Designing a nanobody against a helix-turn-helix protein

The target is a helix-turn-helix domain-containing protein from Actinomycetota, and the sequence shown may be just one domain of it.

Target sequence: MDEKVAKTPRPHMLDVDEVAELLRIKKGSAYEVIRKINAEQEARGRVVIRGRVRSDVFDALYFPEVD

Starting nanobody: QVQLVESGGGLVQAGGSLRLSCAASGRISSNYAIGWFRQAPGKEREIVGAISWSGNRTYYADSVRGRVTISRDYAQNTVYLQMNSLKPEDTAVYYCAARRLYYDEDTGDLSIEDYWGQGTQVTVSS

Backbone model:
């Protein structure tokens, strides 16, 4: 187990530092990743917060929704 | 660098149960999510179910909904697929896969990277 991984579920919003750590990328790149994800969410009619991404949205990129 | 090994497959009577395990080795971290897939002879590989990175979401295909449960052991880097009320149509090779989001800082490409196990055979006799 990664020593830095919390035992409890993550909060609903991930910030740029969390995204950078999860993907092992630079902070500037993490901003770009968040921008790309949020652009997709906006195109689907969903409300986004700049510089943040919901943890459930981020997790869903790994698995397609069934339905 | 990530290796996945499935185990727990075998022959079982219809109505029976099996528990599959997916053990991960190598440099795996909490940013991977694990899914179970299956492929019957002559058919395309299909998702059975998946568990999110956080463990707070599970997804199940309609064909198995209510009959399977996915759980994750973060300390052992292991994911389990509990299958109950097995039917002959569940006969397939079952694969686990780990997924992560990959960003190429040089090209700006954002993509999904998959790592796959070798599979374990499940055979359900009528």
């Amino acid at each position: 187990m990664d020593e830095k991984v919390a035992k409890t579920p993550r909060p609903h919003m991930l910030d740029v530092d969390e995204v950078a750590e999860l993907l092992r990328i630079k902070k500037g790149s993490a901003y770009e990743v968040i921008r790309k994800i949020n652009a997709e969410q906006e195109a689907r009619g969903r409300v986004v917060i700049r510089g943040r991404v919901r943890s459930d949205v981020f997790d869903a990129l790994y698995f397609p929704e069934v339905d | 660098q990530v290796q996945l090994v499935e185990s727990g497959g075998g022959l079982v009577q219809a109505g029976g149960s099996l528990r599959l395990s997916c053990a991960a080795s190598g440099r795996i971290s909490s940013n991977y999510a694990i899914g179970w897939f299956r492929q019957a002879p002559g058919k395309e590989r299909e998702i059975v179910g998946a568990i999110s990175w956080s463990g707070n979401r599970t997804y199940y295909a309609d064909s198995v909904r209510g009959r399977v449960t996915i759980s994750r052991d973060y300390a052992q880097n292991t994911v389990y697929l509990q299958m109950n009320s097995l039917k002959p149509e569940d006969t397939a090779v079952y694969y686990c896969a780990a997924r992560r989001l990959y960003y190429d800082e040089d090209t700006g490409d954002l993509s999904i990277e998959d790592y796959w196990g070798q599979g374990t055979q499940v055979t359900v006799s009528s």

The site spans helical residues of the target, including L22, L23, S29, V33, K36, L61 and Y62, a loop around I25 and K26, and the tail from F63 onward. Numbering is sequential along each chain and follows no antibody scheme. Every mutation is in the nanobody, whose binding loops are CDR1, CDR2 and CDR3. All structures here are predicted, and all changes in binding are computed from them rather than measured.

1. What does S52R+L101E, in CDR2 and CDR3, do to the starting design? The modelled interaction gets weaker, so the start remains the best design so far. Binder S52 only grazes target D59 and F63, while L101 nestles against target L23, F58, L61 and Y62. The candidate has no reliable pose. A charge in that oily patch is plausibly costly, though the arginine may contribute too.

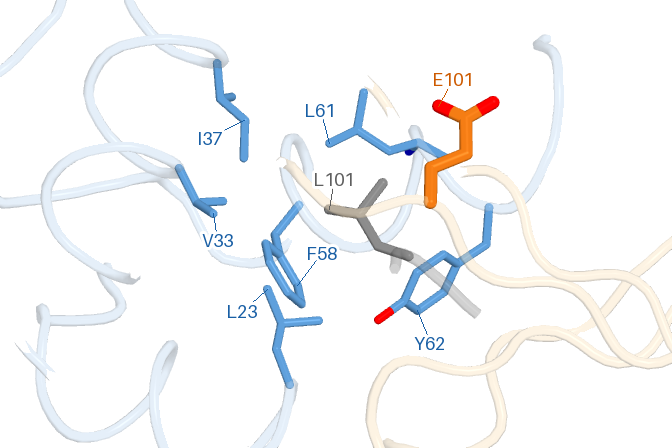
L101E is overlaid on the earlier pose near target L23, F58, L61 and Y62, with the old side chain gray, the new one orange and target residues blue. The close-ups each come from a single predicted structure, whose polar contacts are dashed; the discussion ignores those that don't recur across predictions.

2. How does G35N+Y103G, in CDR1 and CDR3, fare? It weakens the modelled interaction and is dropped. Binder G35 brushes target F63, and Y103 lies across target I25, S29, V33 and K36. Glycine removes that broad ring, a likely loss, but an uncertain pose and a second mutation leave the cause open.

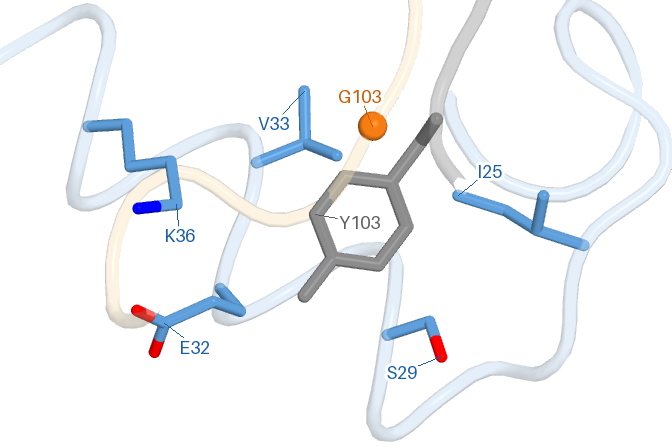
Y103G is overlaid on the earlier pose beside target I25, S29, V33 and K36.

3. What about S54K+R99Y, in CDR2 and CDR3? The modelled interaction weakens, and neither mutation stays. Binder S54 has no lasting contact, but R99 leans on target Y62 and hydrogen-bonds to its backbone. Tyrosine may be unable to reproduce that bond, although the new arrangement is too uncertain to tell.

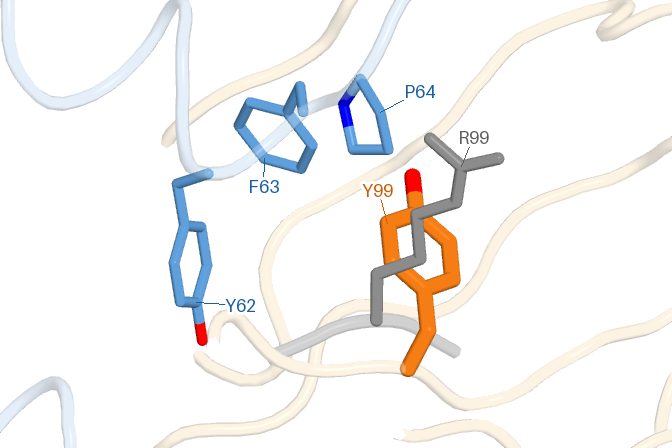
R99Y is shown with target Y62, F63 and P64.

4. Does Y59F, which removes one hydroxyl from CDR2, matter? Yes, the modelled interaction is weaker, so tyrosine stays. Binder Y59 rests against target F63 and E65, while the phenylalanine version cannot be placed reliably. The hydroxyl may suit these partly acidic surroundings, but the starting contacts show no hydrogen bond to explain the result.

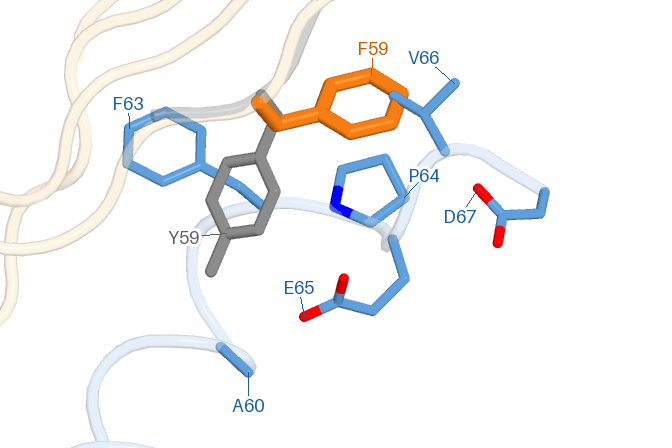
Y59F is overlaid on the earlier pose near target F63, E65 and V66.

5. What follows from I51R+E105D, in CDR2 and CDR3? A weaker modelled interaction, and the pair is discarded. Binder I51 scarcely meets target F63. E105 lies against target I25, K26 and S29, hydrogen-bonding to S29 and the K26 backbone. Aspartate might fall short of them, but with no settled pose the arginine is also a suspect.

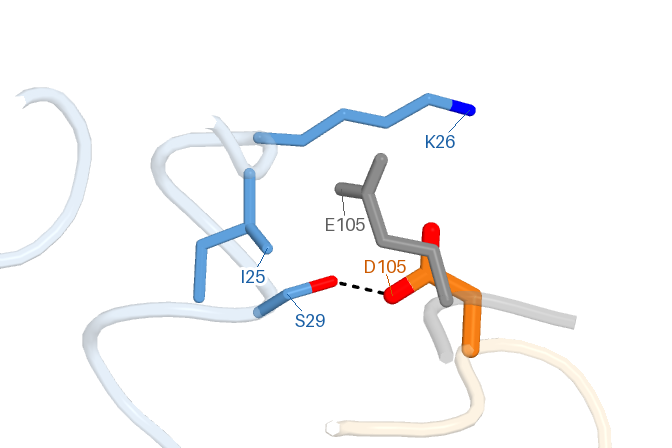
E105D is shown with target I25, K26 and S29.

6. Where does N31H, in CDR1, lead? To a weaker modelled interaction, so asparagine is retained. Binder N31 only skims target L22 and Y62, and the histidine candidate has no dependable placement. Such light contacts do not explain the loss.

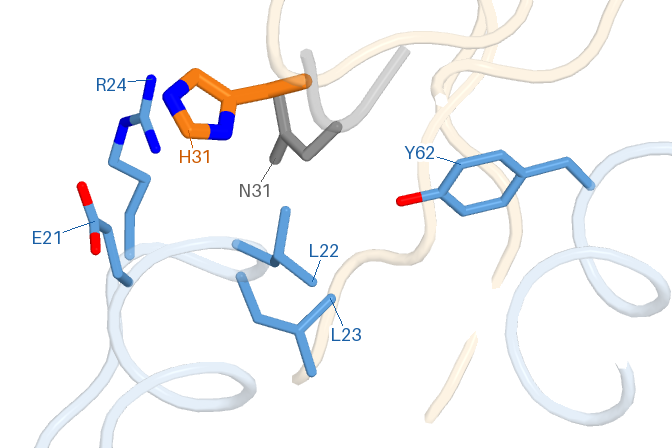
N31H is shown with target L22, R24 and Y62.

7. What happens with W53S+L101M, in CDR2 and CDR3? The modelled interaction gets weaker, and the start stands. Binder W53 covers target L22 and Y62, while L101 occupies the neighbouring hydrophobic patch. Serine gives up a large ring and methionine adds length and flexibility. Either could matter, and the pose is unresolved.

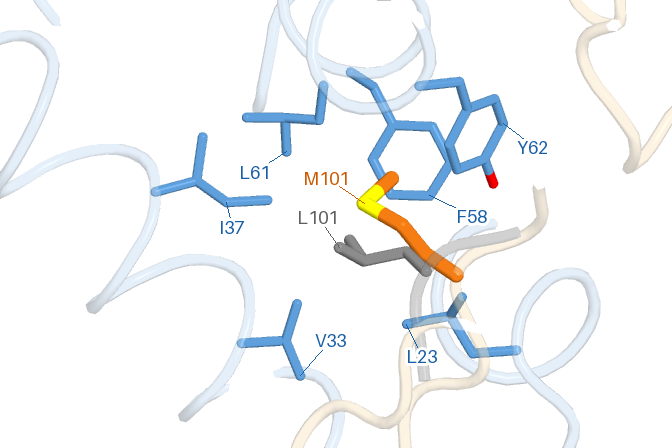
L101M is overlaid on the earlier pose among target L23, F58, L61 and Y62.

8. And E105D by itself? Here the modelled interaction weakens too, and glutamate stays. No trustworthy pose emerges. Since the charge is unchanged, the likely issue is reach: aspartate is one carbon shorter and may miss the hydrogen bonds to target S29 and the K26 backbone.

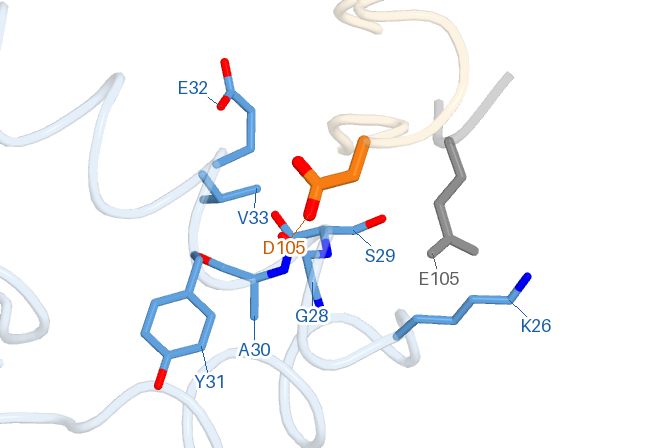
E105D is overlaid on the earlier pose near target K26, S29 and E32.

9. How does A33G+D109K, in CDR1 and CDR3, compare? Its modelled interaction is weaker, and it is set aside. Binder A33 touches target Y62 and F63, whereas D109 has no regular partner. The candidate loses a methyl group and reverses a charge, and its uncertain pose cannot tell us which matters.

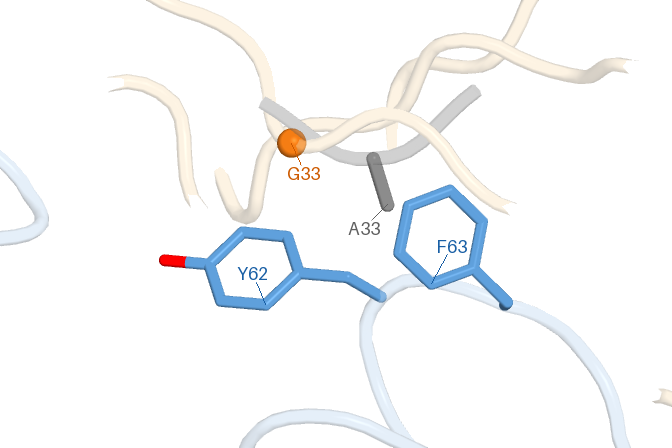
A33G is shown with target Y62 and F63.

10. What does L110D do in CDR3? It makes the modelled interaction weaker, so leucine remains. Binder L110 sits against target V33 and K36. Aspartate could in principle pair with the lysine, but no convincing pose forms, suggesting that hydrophobic cover for the valine counts for more.

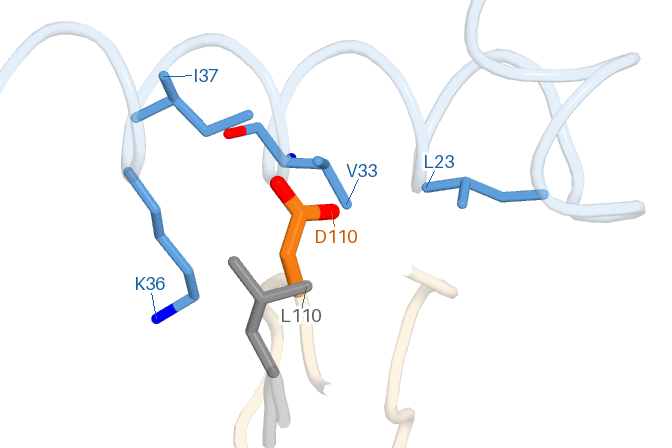
L110D is overlaid on the earlier pose near target V33 and K36.

11. What comes of Y103V in CDR3? The modelled interaction is weaker, and the start is still the best design so far. Binder Y103 spans target I25, S29, V33 and K36, while the valine version has no firm placement. A small hydrophobic side chain apparently cannot replace tyrosine's long ring and polar tip.

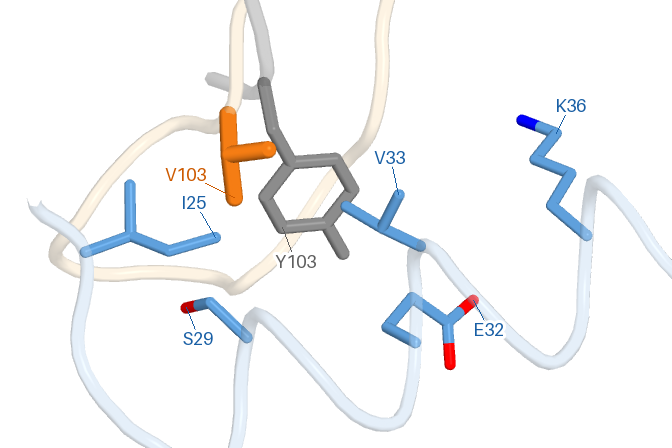
Y103V is shown with target I25, S29, V33 and K36.

12. What comes of L101V in the same loop? The modelled interaction gets stronger, making this the best design so far. Valine keeps target L23, L61 and Y62 but lets go of F58. Elsewhere, binder F37 gains target E65, and binder I47 and Y59 gain V66, while binder W53 loses target L22 and Y62, and E105 loses I25. The shorter hydrophobic side chain may let the nanobody settle closer to the target's tail.

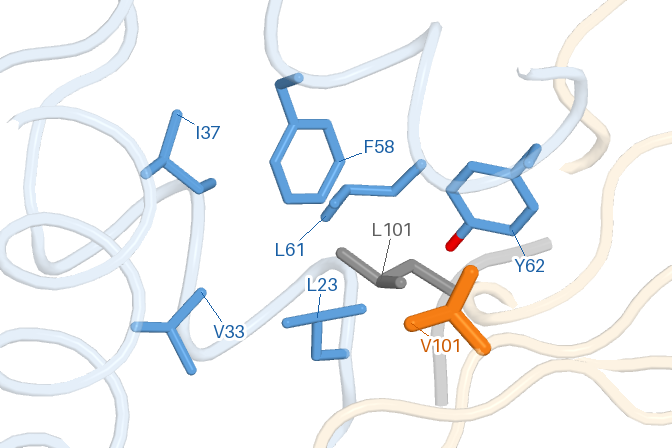
L101V is shown among target L23, F58, L61 and Y62.

13. With V101 in place, how does S30G+A50I, in CDR1 and CDR2, fare? The modelled interaction becomes much weaker, and both mutations are dropped. Binder S30 now hydrogen-bonds to the backbone of target E21 and L22, and A50 sits against target F63. Glycine removes the hydroxyl and isoleucine may crowd the ring, though no reliable pose confirms either explanation.

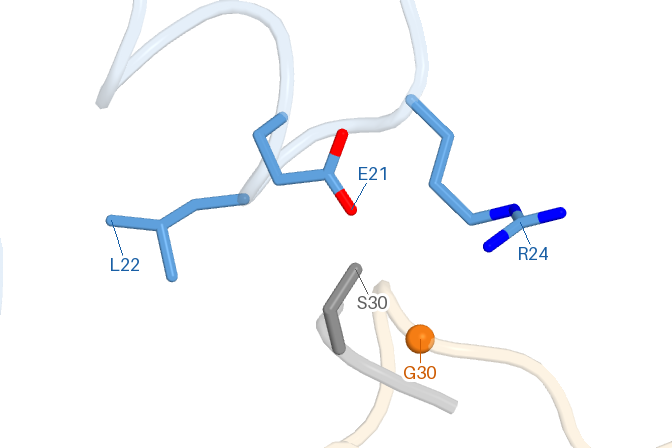
S30G is shown with target E21, L22 and R24.

14. What about A33T+Y59D, in CDR1 and CDR2? This pair greatly weakens the modelled interaction and is not kept. Binder A33 meets target Y62 and F63, and Y59 meets target V66. The new pose is uncertain. Threonine may be too bulky beside the rings, or aspartate unwelcome near the acidic tail.

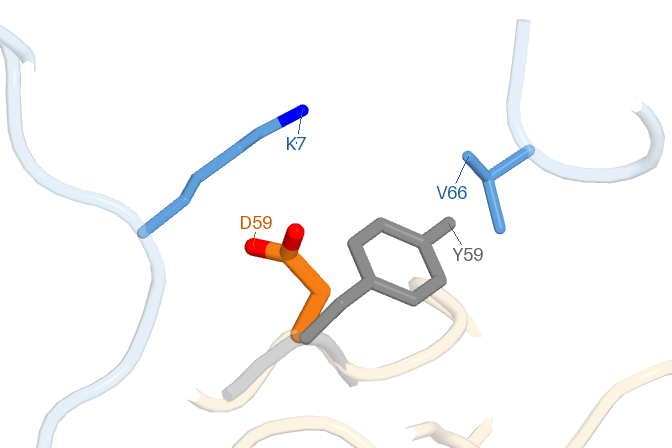
Y59D is overlaid on the earlier pose with target K7 and V66.

15. What happens with S52I+L110F, in CDR2 and CDR3? The modelled interaction strengthens, and both mutations join V101 in the best design so far. Binder S52 has no steady partner, but isoleucine reaches target D59 and Y62. F110 keeps leucine's current partners, target V33 and L61. Binder Y103 gains hydrogen bonds to target E32 and K36, E105 regains target I25, and Y59 loses target V66. Added hydrophobic surface probably helps, though neither mutation can take the credit alone.

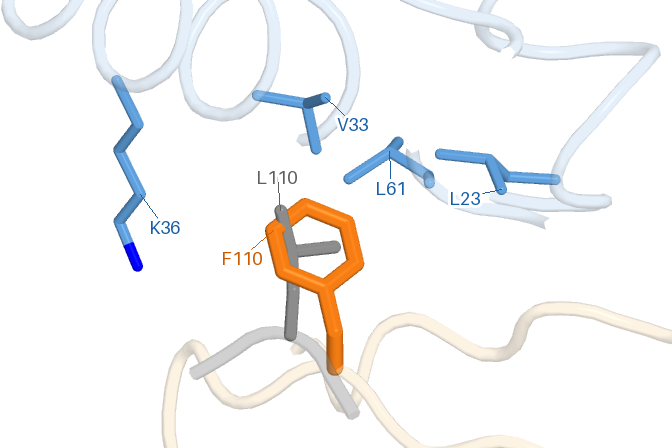
L110F is shown with target V33, K36 and L61.

16. How does A33G+D109E, in CDR1 and CDR3, compare? A stronger modelled interaction results, and this becomes the best design so far. Glycine only brushes target Y62 and F63, where alanine rested on them, and E109, like D109, has no steady partner. Binder Y59 recovers target V66, while N31 loses target R24. These contacts do not clearly explain the gain. A33G also appears in candidate 9, so its companion mutation or the changes since then seem to matter.

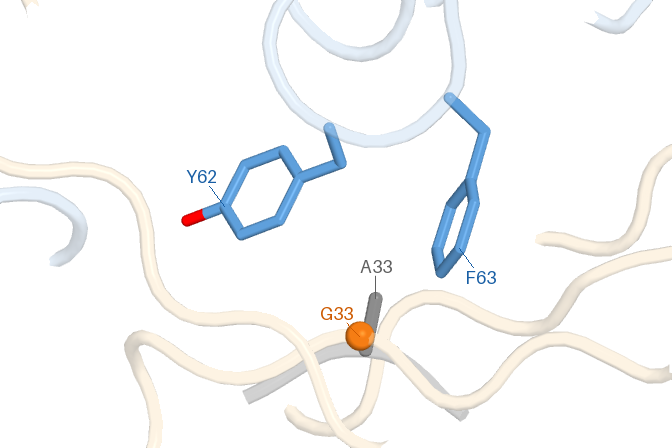
A33G is shown beside target Y62 and F63.

17. Where does G33I+R99M, in CDR1 and CDR3, lead? To a far weaker modelled interaction, so neither is carried forward. Binder G33 leaves room beside target Y62 and F63. R99 contacts both, bonds to the Y62 backbone and now forms a salt bridge with target E65. Methionine cannot supply those polar links, and isoleucine may crowd the rings, but the pose is unresolved.

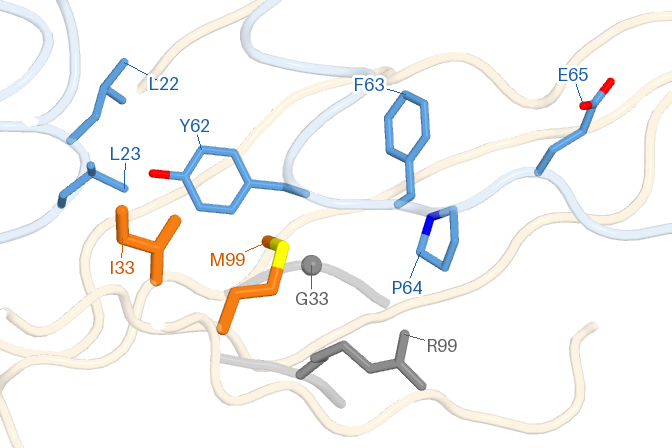
G33I+R99M is shown with target Y62, F63 and E65.

18. What does Y32D+E105D, in CDR1 and CDR3, do? The modelled interaction gets weaker, and the pair is left behind. Binder residue 32 loses its faint touch on target Y62. D105 gives up target I25, K26 and S29, including the hydrogen bonds, and merely grazes K36. The pose shifts: binder F37 trades target F63 for P64, I47 loses F63 and E65, and N31 and I52 find target L23. This fits a need for glutamate's reach, though Y32D may contribute.

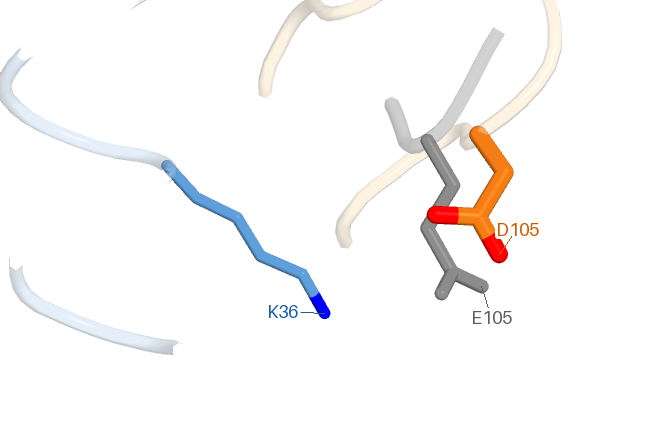
E105D is shown near target K36, with the old binder overlaid on the new pose.

19. How does A50D+Y103D, in CDR2 and CDR3, fare? The modelled interaction weakens sharply, and both are discarded. Binder A50 touches target F63, while Y103 covers target I25, S29 and V33 and hydrogen-bonds to E32 and K36. No credible pose remains. Both aspartates would put charge against hydrophobic surfaces, which probably suits neither position.

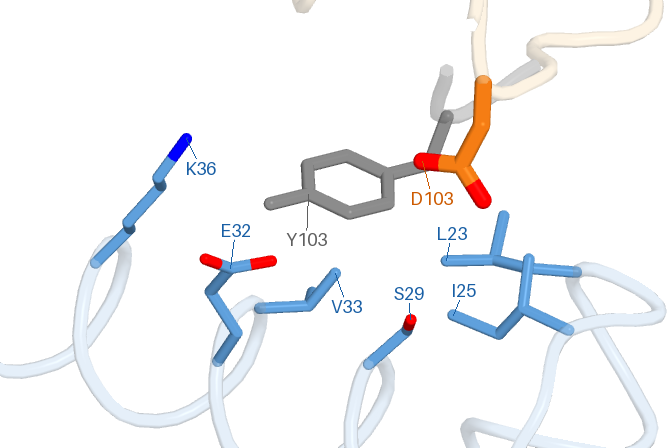
Y103D is overlaid on the earlier pose near target I25, E32, V33 and K36.

The best design overall is candidate 16, carrying A33G+S52I+L101V+D109E+L110F. Its modelled interaction is far stronger than the start's, and its interface is confidently predicted.

Final nanobody: QVQLVESGGGLVQAGGSLRLSCAASGRISSNYGIGWFRQAPGKEREIVGAIIWSGNRTYYADSVRGRVTISRDYAQNTVYLQMNSLKPEDTAVYYCAARRVYYDEDTGEFSIEDYWGQGTQVTVSS

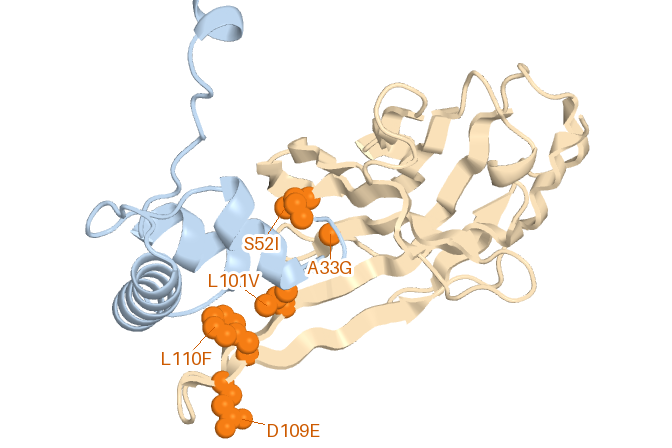
The final complex shows the target in pale blue and the binder in pale orange, with side chains that differ from the start as orange spheres.

So what does this target want? The predictions favor hydrophobic side chains of the proper size: valine at binder position 101 against target L23, L61 and Y62, and, as a pair, I52 against target D59 and Y62 with F110 against V33 and L61. Binder framework residues F37 and I47 hold the target's tail around F63.

They also favor side chains with reach and a polar tip. Binder Y103 bonds to target E32 and K36, E105 to S29 and the K26 backbone, and R99 to E65 and the Y62 backbone. Binder Y59 and R57 engage target D59, and the G108 backbone bonds to target K36. One possible strain remains, with binder D62 close to the similarly charged target D67.

The predictions argue against shortening binder residues 103 or 105, removing the hydroxyl at 59, or putting an acid at 110. Less certainly, because the mutations come in pairs, they discourage charge at 50 or 101, replacing R99, and bulk at 33 or 50 beside the target's aromatic rings.